# Mutating a nanobody against a TubC docking domain protein

The target is the TubC N-terminal docking domain-containing protein from a Chloroflexota bacterium.

Target sequence: MSILDELRRRGITVTATEGGRLRLPATTPPATVASIRESRDALLDALQDEAEDAIVSWPRAYQRWLVRTIGFALSEGFSKRESFWMSYRDIQAALEADRARVIAEAAEDGTLRAALDSGFVTLEQVAAGGAA

Starting nanobody (VHH), numbered sequentially along the chain: EVQLVESGGGTVQPGGSLRLSCEVSGTTGRIDSMGWDRQAPGKQRELVATINSVGTTKYADSVKGRFAISRDKDKNTVYLEMNNLKPEDTAVYYCDVEMELDGGPILLSSWGQGTQVTVSS

The two are predicted to dock like this:
Amino acid sequence: MSILDELRRRGITVTATEGGRLRLPATTPPATVASIRESRDALLDALQDEAEDAIVSWPRAYQRWLVRTIGFALSEGFSKRESFWMSYRDIQAALEADRARVIAEAAEDGTLRAALDSGFVTLEQVAAGGAA
Amino acid sequence: EVQLVESGGGTVQPGGSLRLSCEVSGTTGRIDSMGWDRQAPGKQRELVATINSVGTTKYADSVKGRFAISRDKDKNTVYLEMNNLKPEDTAVYYCDVEMELDGGPILLSSWGQGTQVTVSS
């Protein structure tokens, strides 16, 4: 069980900022903040591993777009962590927006099955984002 | 403990104006940014506006030109001036704050209880 899993079971939400810092609730107990600080690099690595696992399921065009955006950020002098998180956030948001738009249009047009058959959206995404 | 108290919400007709305030107390570090999110019934929570420690602002596209965020650093208070309000602006508005702990790699975030804004014709 990872330290990230343990924190989540305690209800402590930990995320990475686009600047490669950890963000956590202000209600986090001081002793837990100290422990998180000592494990900072491991937590950031775990968060990035989790994001990279999610990226594997992205459409190939978005994966390529992400790689190019990371490369640009690196060439501008951003660190590896900064370059990853800035780019991941932007491309993930674009993909989520594009999927939401496709679901909404397909729901209005009565073509949700065709959208699912395309492979661009999943049944879980349709249920979570488009049913209302 | 960090406490955020929102005020200034209410009911207004389309085209009207409201000014939200949020007073932050009990901070444990330097405030890095303050802002406002909103959530309408049945919709996802949406960032509305942020202002950082040097006064740089950012707005959601849906509110640009109509809303203005500002802060009073002496009082740790953030304001949202909302003009030309539309029915789609109806939501609970949440104040948020991010604090930098000892200039280090960790940001602490907190949100208020929210204040209701209703725009109805």

Every structure and outcome here is a computed prediction, and none has been checked by experiment.

## Step 1: Glu98Asp

Problem: Glu98Asp shortens an acidic side chain in the binder's CDR3 loop by one carbon. How does the variant compare with the starting design?

Solution: It ranks better, and Asp98 is carried forward. Glutamate and aspartate both lie against target Arg23 and form a salt bridge with it. The gains appear elsewhere: binder Leu107 now also touches Arg23, and binder Ser109 adds a hydrogen bond to the backbone of target Leu24. The shorter acid may let the loop settle more closely while preserving the charge pair.

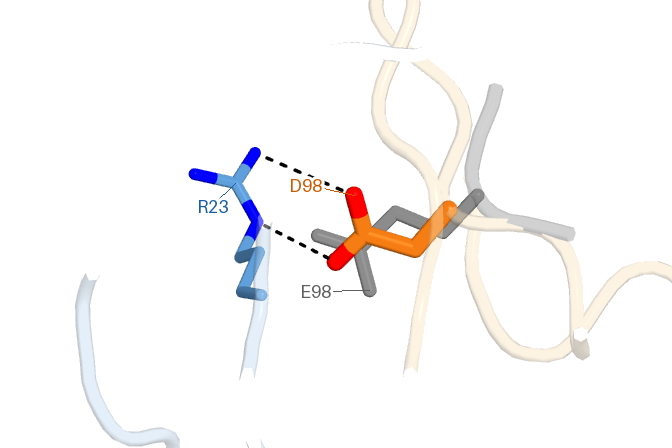
Glu98Asp beside target Arg23, with the old side chain in gray, the new one in orange and the target in blue. Here and below, any dashes link polar atoms that lie close in one sampled model; the description keeps to bonds found in a majority of the models.

## Step 2: Asp98Glu and Leu107Ile

Problem: In CDR3, Asp98Glu restores the longer acid, while Leu107Ile moves a side-chain branch closer to the backbone. What happens to computed binding?

Solution: It goes down, so neither mutation is kept. Glu98 retains the salt bridge with target Arg23 but loses the close packing. Ile107 preserves leucine's contacts with target Arg21 and Arg23 and its backbone hydrogen bonds to Leu22 and Leu24, and it also reaches Thr17. Step 1 suggests that glutamate accounts for at least part of the decline, leaving isoleucine's own effect unclear.

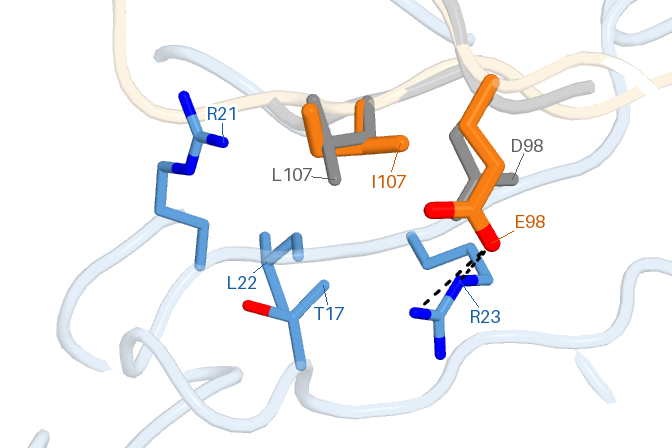
Leu107Ile and Asp98Glu with target Thr17, Arg21, Leu22 and Arg23.

## Step 3: Ile106Pro and Leu108Met

Problem: Ile106Pro and Leu108Met replace two branched hydrophobic residues in CDR3. How does the pair rank against the best design so far?

Solution: It ranks far worse and is dropped. Beforehand, Ile106 rests on target Leu24 and Arg37, and Leu108 on target Leu24 and Ala26. The variant cannot be placed reliably, so its contacts are unknown. Both positions flank binder Leu107, whose backbone pairs with a target strand, and proline may distort that pairing. Methionine could also contribute.

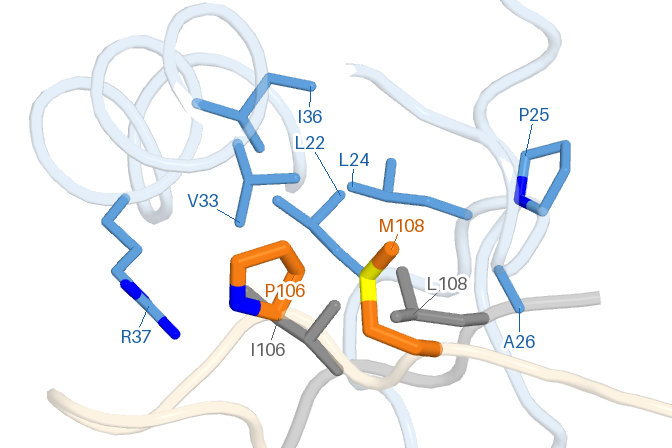
Ile106Pro and Leu108Met among target residues including Leu24, Ala26 and Arg37.

## Step 4: Pro105Tyr

Problem: Pro105Tyr puts a large aromatic side chain into CDR3. Is that computed to be favorable?

Solution: It is computed to be strongly unfavorable, and proline stays. Pro105 sits against Arg40 in a target helix, whereas the tyrosine variant yields no trustworthy model of the complex. A broad, rigid ring may fit poorly here, though there are no new contacts to confirm it.

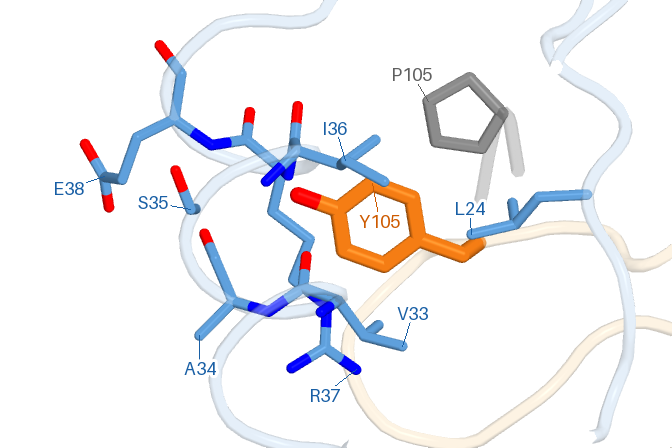
Pro105Tyr laid onto the earlier design's pose, with target Leu24 and Val33 through Glu38.

## Step 5: Ser109Arg

Problem: Ser109Arg exchanges a small polar residue in CDR3 for a long, positively charged one. Which way does computed binding move?

Solution: Computed binding goes up, and Arg109 joins Asp98 in the best design so far. Like serine, arginine touches target Arg23 and makes backbone-to-backbone hydrogen bonds with target Leu24 and Ala26. It gives up serine's extra hydrogen bond to Leu24 and brings a positive charge near Arg23, so the contacts do not readily explain the gain. One possibility is that the longer side chain offers enough packing surface to outweigh the repulsion.

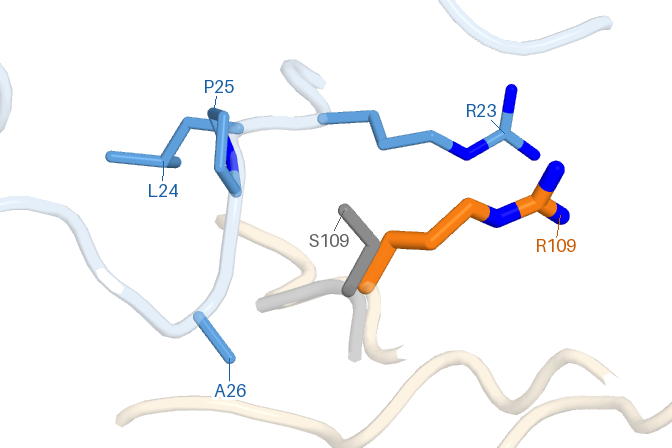
Ser109Arg with target Arg23, Leu24, Pro25 and Ala26.

## Step 6: Ser110Leu

Problem: Ser110Leu makes the next CDR3 position larger and hydrophobic. How does the design fare?

Solution: It ranks worse, so Ser110 remains. Serine only grazes target Ala26, while leucine makes fuller contact with it. That added contact leaves the decline unexplained, and it shows that touching more of the target need not improve a prediction.

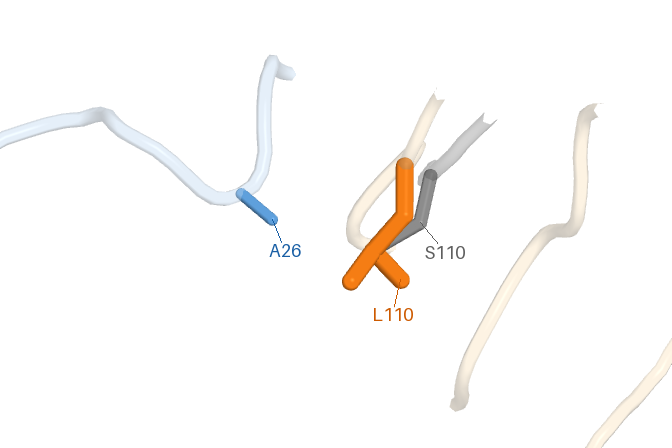
Ser110Leu next to target Ala26.

## Step 7: Asn52Thr

Problem: Asn52Thr swaps one small polar residue for another in the binder's CDR2. What is the effect?

Solution: Computed binding is essentially unchanged, and the best design so far stays as it is. Neither side chain makes a lasting contact with the target, which probably explains the indifference. Elsewhere, binder Asp98 stops packing against target Arg23, at no evident cost.

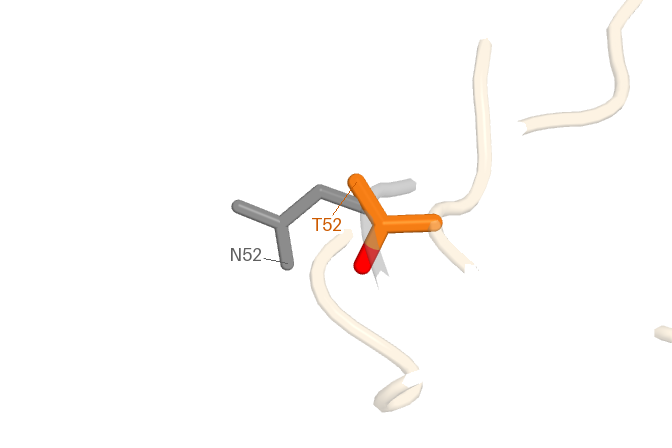
Asn52Thr, with no target residue near enough to be drawn.

## Step 8: Asp32Gly and Arg109Ile

Problem: Asp32Gly removes an acidic side chain from CDR1, and Arg109Ile puts a branched hydrophobic one into CDR3. Where does this variant rank?

Solution: It ranks far worse, and both mutations are discarded. In the best design so far, Asp32 forms a salt bridge with target Arg21, while Arg109 lies against target Arg23 and pairs its backbone with Leu24 and Ala26. No dependable bound arrangement emerges for the variant. Losing the charge pair, disturbing the backbone pairing, or both could be responsible.

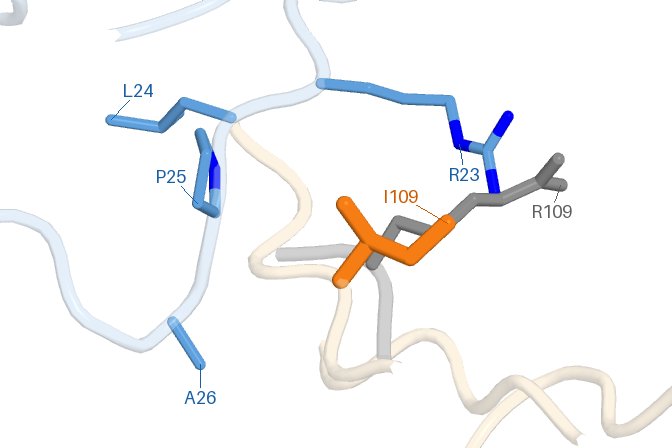
Arg109Ile with target Arg23, Leu24, Pro25 and Ala26.

## Step 9: Asp98Arg and Leu101Ala

Problem: Within CDR3, Asp98Arg reverses a charge and Leu101Ala trims a hydrophobic side chain. What does computed binding do?

Solution: It goes down sharply, and the pair is not kept. Asp98 has a salt bridge with target Arg23 before the change, whereas Leu101 only brushes target Val33 and Arg37. Afterward, the binder's placement is too uncertain to interpret. Turning an attraction to Arg23 into a repulsion is a plausible cause, but its effect cannot be separated from that of alanine.

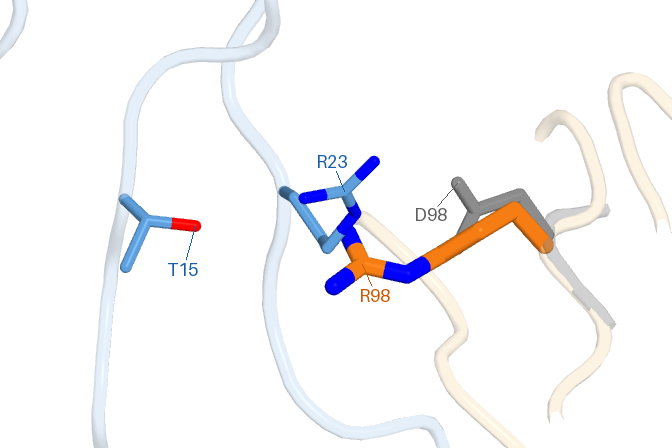
Asp98Arg laid onto the earlier design's pose, with target Thr15 and Arg23.

## Step 10: Leu107Asp

Problem: Leu107Asp replaces a hydrophobic CDR3 residue with a short acid. Is the exchange computed to be favorable?

Solution: It is computed to be highly unfavorable, so Leu107 stays. Leucine lies against target Arg21 and Arg23 while its backbone bonds to Leu22 and Leu24. An acid might seem a natural partner for those arginines, yet the variant has no convincing predicted complex. Arginine also has a hydrocarbon stem, and this position probably needs a nonpolar side chain to cover those stems.

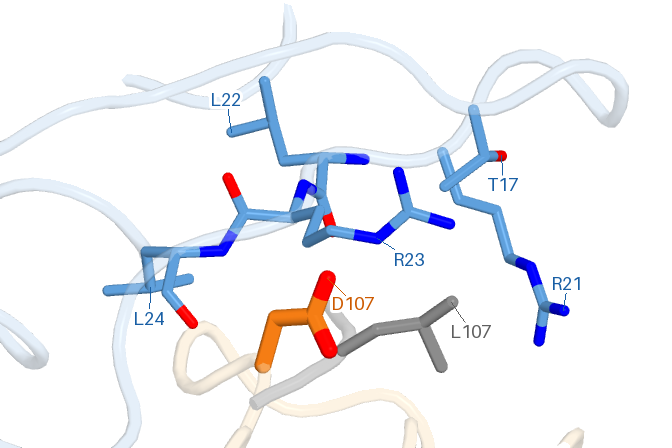
Leu107Asp laid onto the earlier design's pose, with target Thr17 and Arg21 through Leu24.

## Step 11: Asp32Tyr and Leu101Phe

Problem: Asp32Tyr in CDR1 and Leu101Phe in CDR3 each introduce an aromatic ring. How do they rank together?

Solution: The design ranks worse, and neither is adopted. Tyr32 leans on target Arg21 but cannot make aspartate's salt bridge. Phe101 settles against target Val33, which leucine only skims, and binder Asp102 gains contact with target Arg37. The lost charge pair may outweigh the new packing, although this step isolates neither mutation.

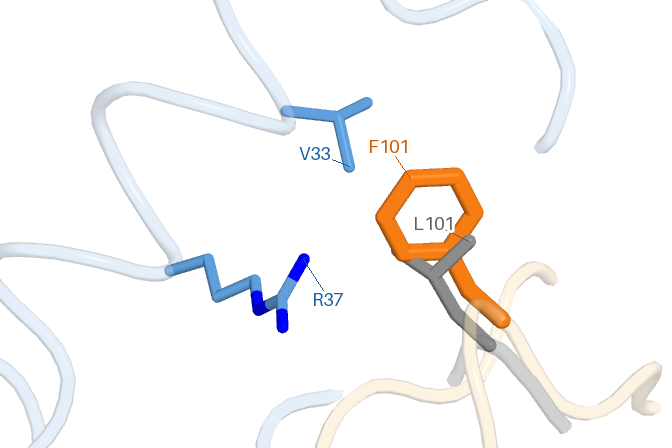
Leu101Phe with target Val33 and Arg37.

## Step 12: Leu107Tyr

Problem: Leu107Tyr gives this CDR3 position a bulkier side chain with a hydroxyl tip. What follows?

Solution: Computed binding goes down steeply, and leucine is retained. Its packing against target Arg21 and Arg23 and its backbone bonds to Leu22 and Leu24 give way to a model too uncertain to read. The ring may be too large to fit by the arginines while the backbones stay paired. Together with step 10, this suggests that both size and polarity matter here.

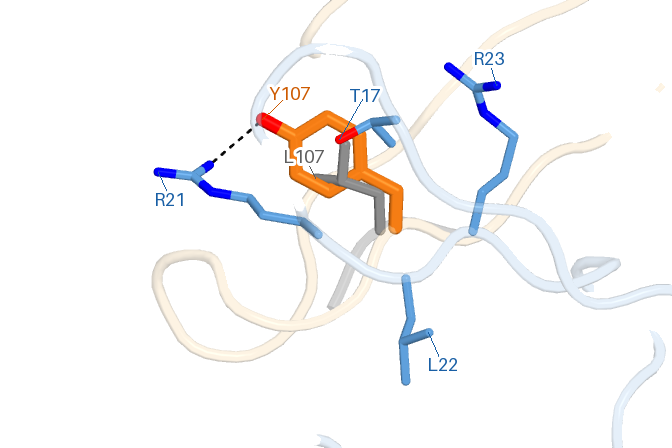
Leu107Tyr with target Thr17, Arg21, Leu22 and Arg23.

## Step 13: Asn52Thr and Pro105Arg

Problem: Asn52Thr returns in CDR2, now with Pro105Arg, which puts a flexible, positively charged residue into CDR3. How does the combination fare?

Solution: It ranks better, and both mutations are carried forward. Thr52 still has no stable contact with the target. Arg105 keeps the backbone hydrogen bond that proline makes to target Arg40 and adds packing against that residue, despite their like charges. Binder Ile106 also gains contact with Arg40, and binder Asp102 with target Arg37.

Because Asn52Thr alone is neutral in step 7, the gain probably comes from Pro105Arg. A flexible side chain may lie along Arg40 in a way that tyrosine's ring cannot.

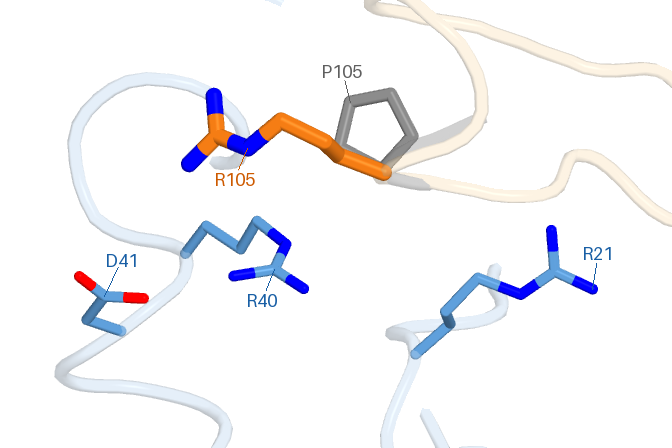
Pro105Arg with target Arg21, Arg40 and Asp41.

## Step 14: Asp32Trp

Problem: Asp32Trp exchanges the CDR1 acid for the largest aromatic side chain. Which way does computed binding go?

Solution: It goes down, and Asp32 stays. Tryptophan rests against target Arg21 in place of the salt bridge. Binder Glu100 picks up a salt bridge with Arg21, but this apparently does not compensate. As a lone mutation, it supports what step 11 suggests: an acid suits position 32 better than a ring does.

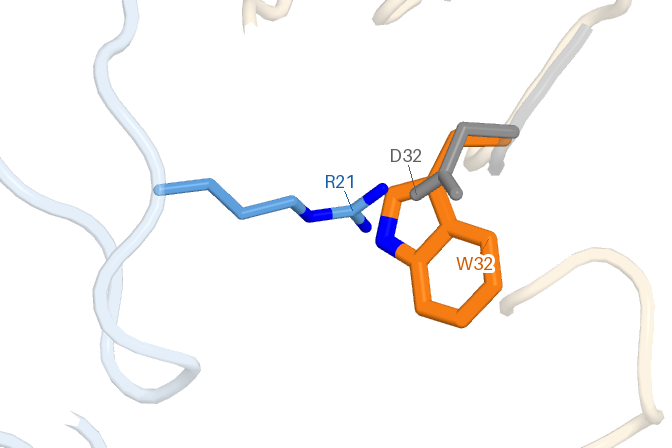
Asp32Trp beside target Arg21.

## Step 15: Asp98Glu

Problem: Asp98Glu lengthens the CDR3 acid in a binder that now carries Thr52, Arg105 and Arg109. How does it rank in this setting?

Solution: It ranks worse, so Asp98 is kept. Glu98 preserves the salt bridge with target Arg23 and adds packing against it. However, binder Leu107 loses its contact with Arg23, and binder Ile106 loses its contact with target Arg40. As in step 1, the acid's length seems to affect how well the rest of the loop sits.

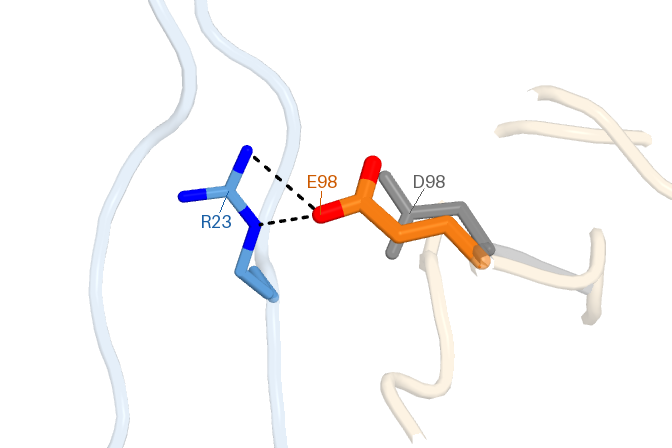
Asp98Glu beside target Arg23.

## The resulting design

The best design overall comes from step 13. It carries Asn52Thr, Glu98Asp, Pro105Arg and Ser109Arg, ranks far better than the starting nanobody, and has a confidently predicted interface.

Final sequence: EVQLVESGGGTVQPGGSLRLSCEVSGTTGRIDSMGWDRQAPGKQRELVATITSVGTTKYADSVKGRFAISRDKDKNTVYLEMNNLKPEDTAVYYCDVDMELDGGRILLRSWGQGTQVTVSS

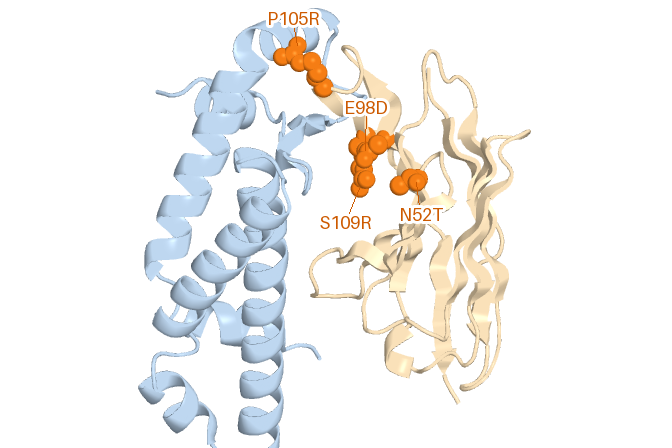
The whole final complex, with the target in pale blue, the binder in pale orange and the side chains that differ from the start as orange spheres.

## What this target wants from a binder

The predictions favor a CDR3 that pairs its backbone with the target's, using binder positions 107 and 109 to bond with target Leu22, Leu24 and Ala26. Medium-sized hydrophobic side chains support this stretch: Ile106 against target Arg37 and Arg40, Leu107 against target Arg21 and Arg23, and Leu108 against target Leu24 and Ala26.

Around that stretch, they favor acids facing the target's arginines, with Asp32 for target Arg21 and aspartate in preference to glutamate at 98 for target Arg23. The final model also has salt bridges from binder Asp102 to target Arg37 and from binder Lys58 to target Glu18, though no step tests them. Despite the site's positive charge, arginine is favored at binder positions 105 and 109, where it can lie against a target arginine. Position 52 appears to matter little.

In the binder, the predictions argue against aspartate or tyrosine at 107, tyrosine at 105, leucine at 110, and trading the acid at 32 for a ring. Proline at 106, methionine at 108, glycine at 32, isoleucine at 109, arginine at 98 and alanine at 101 also call for caution, although each appears only in a pair that ranks far worse.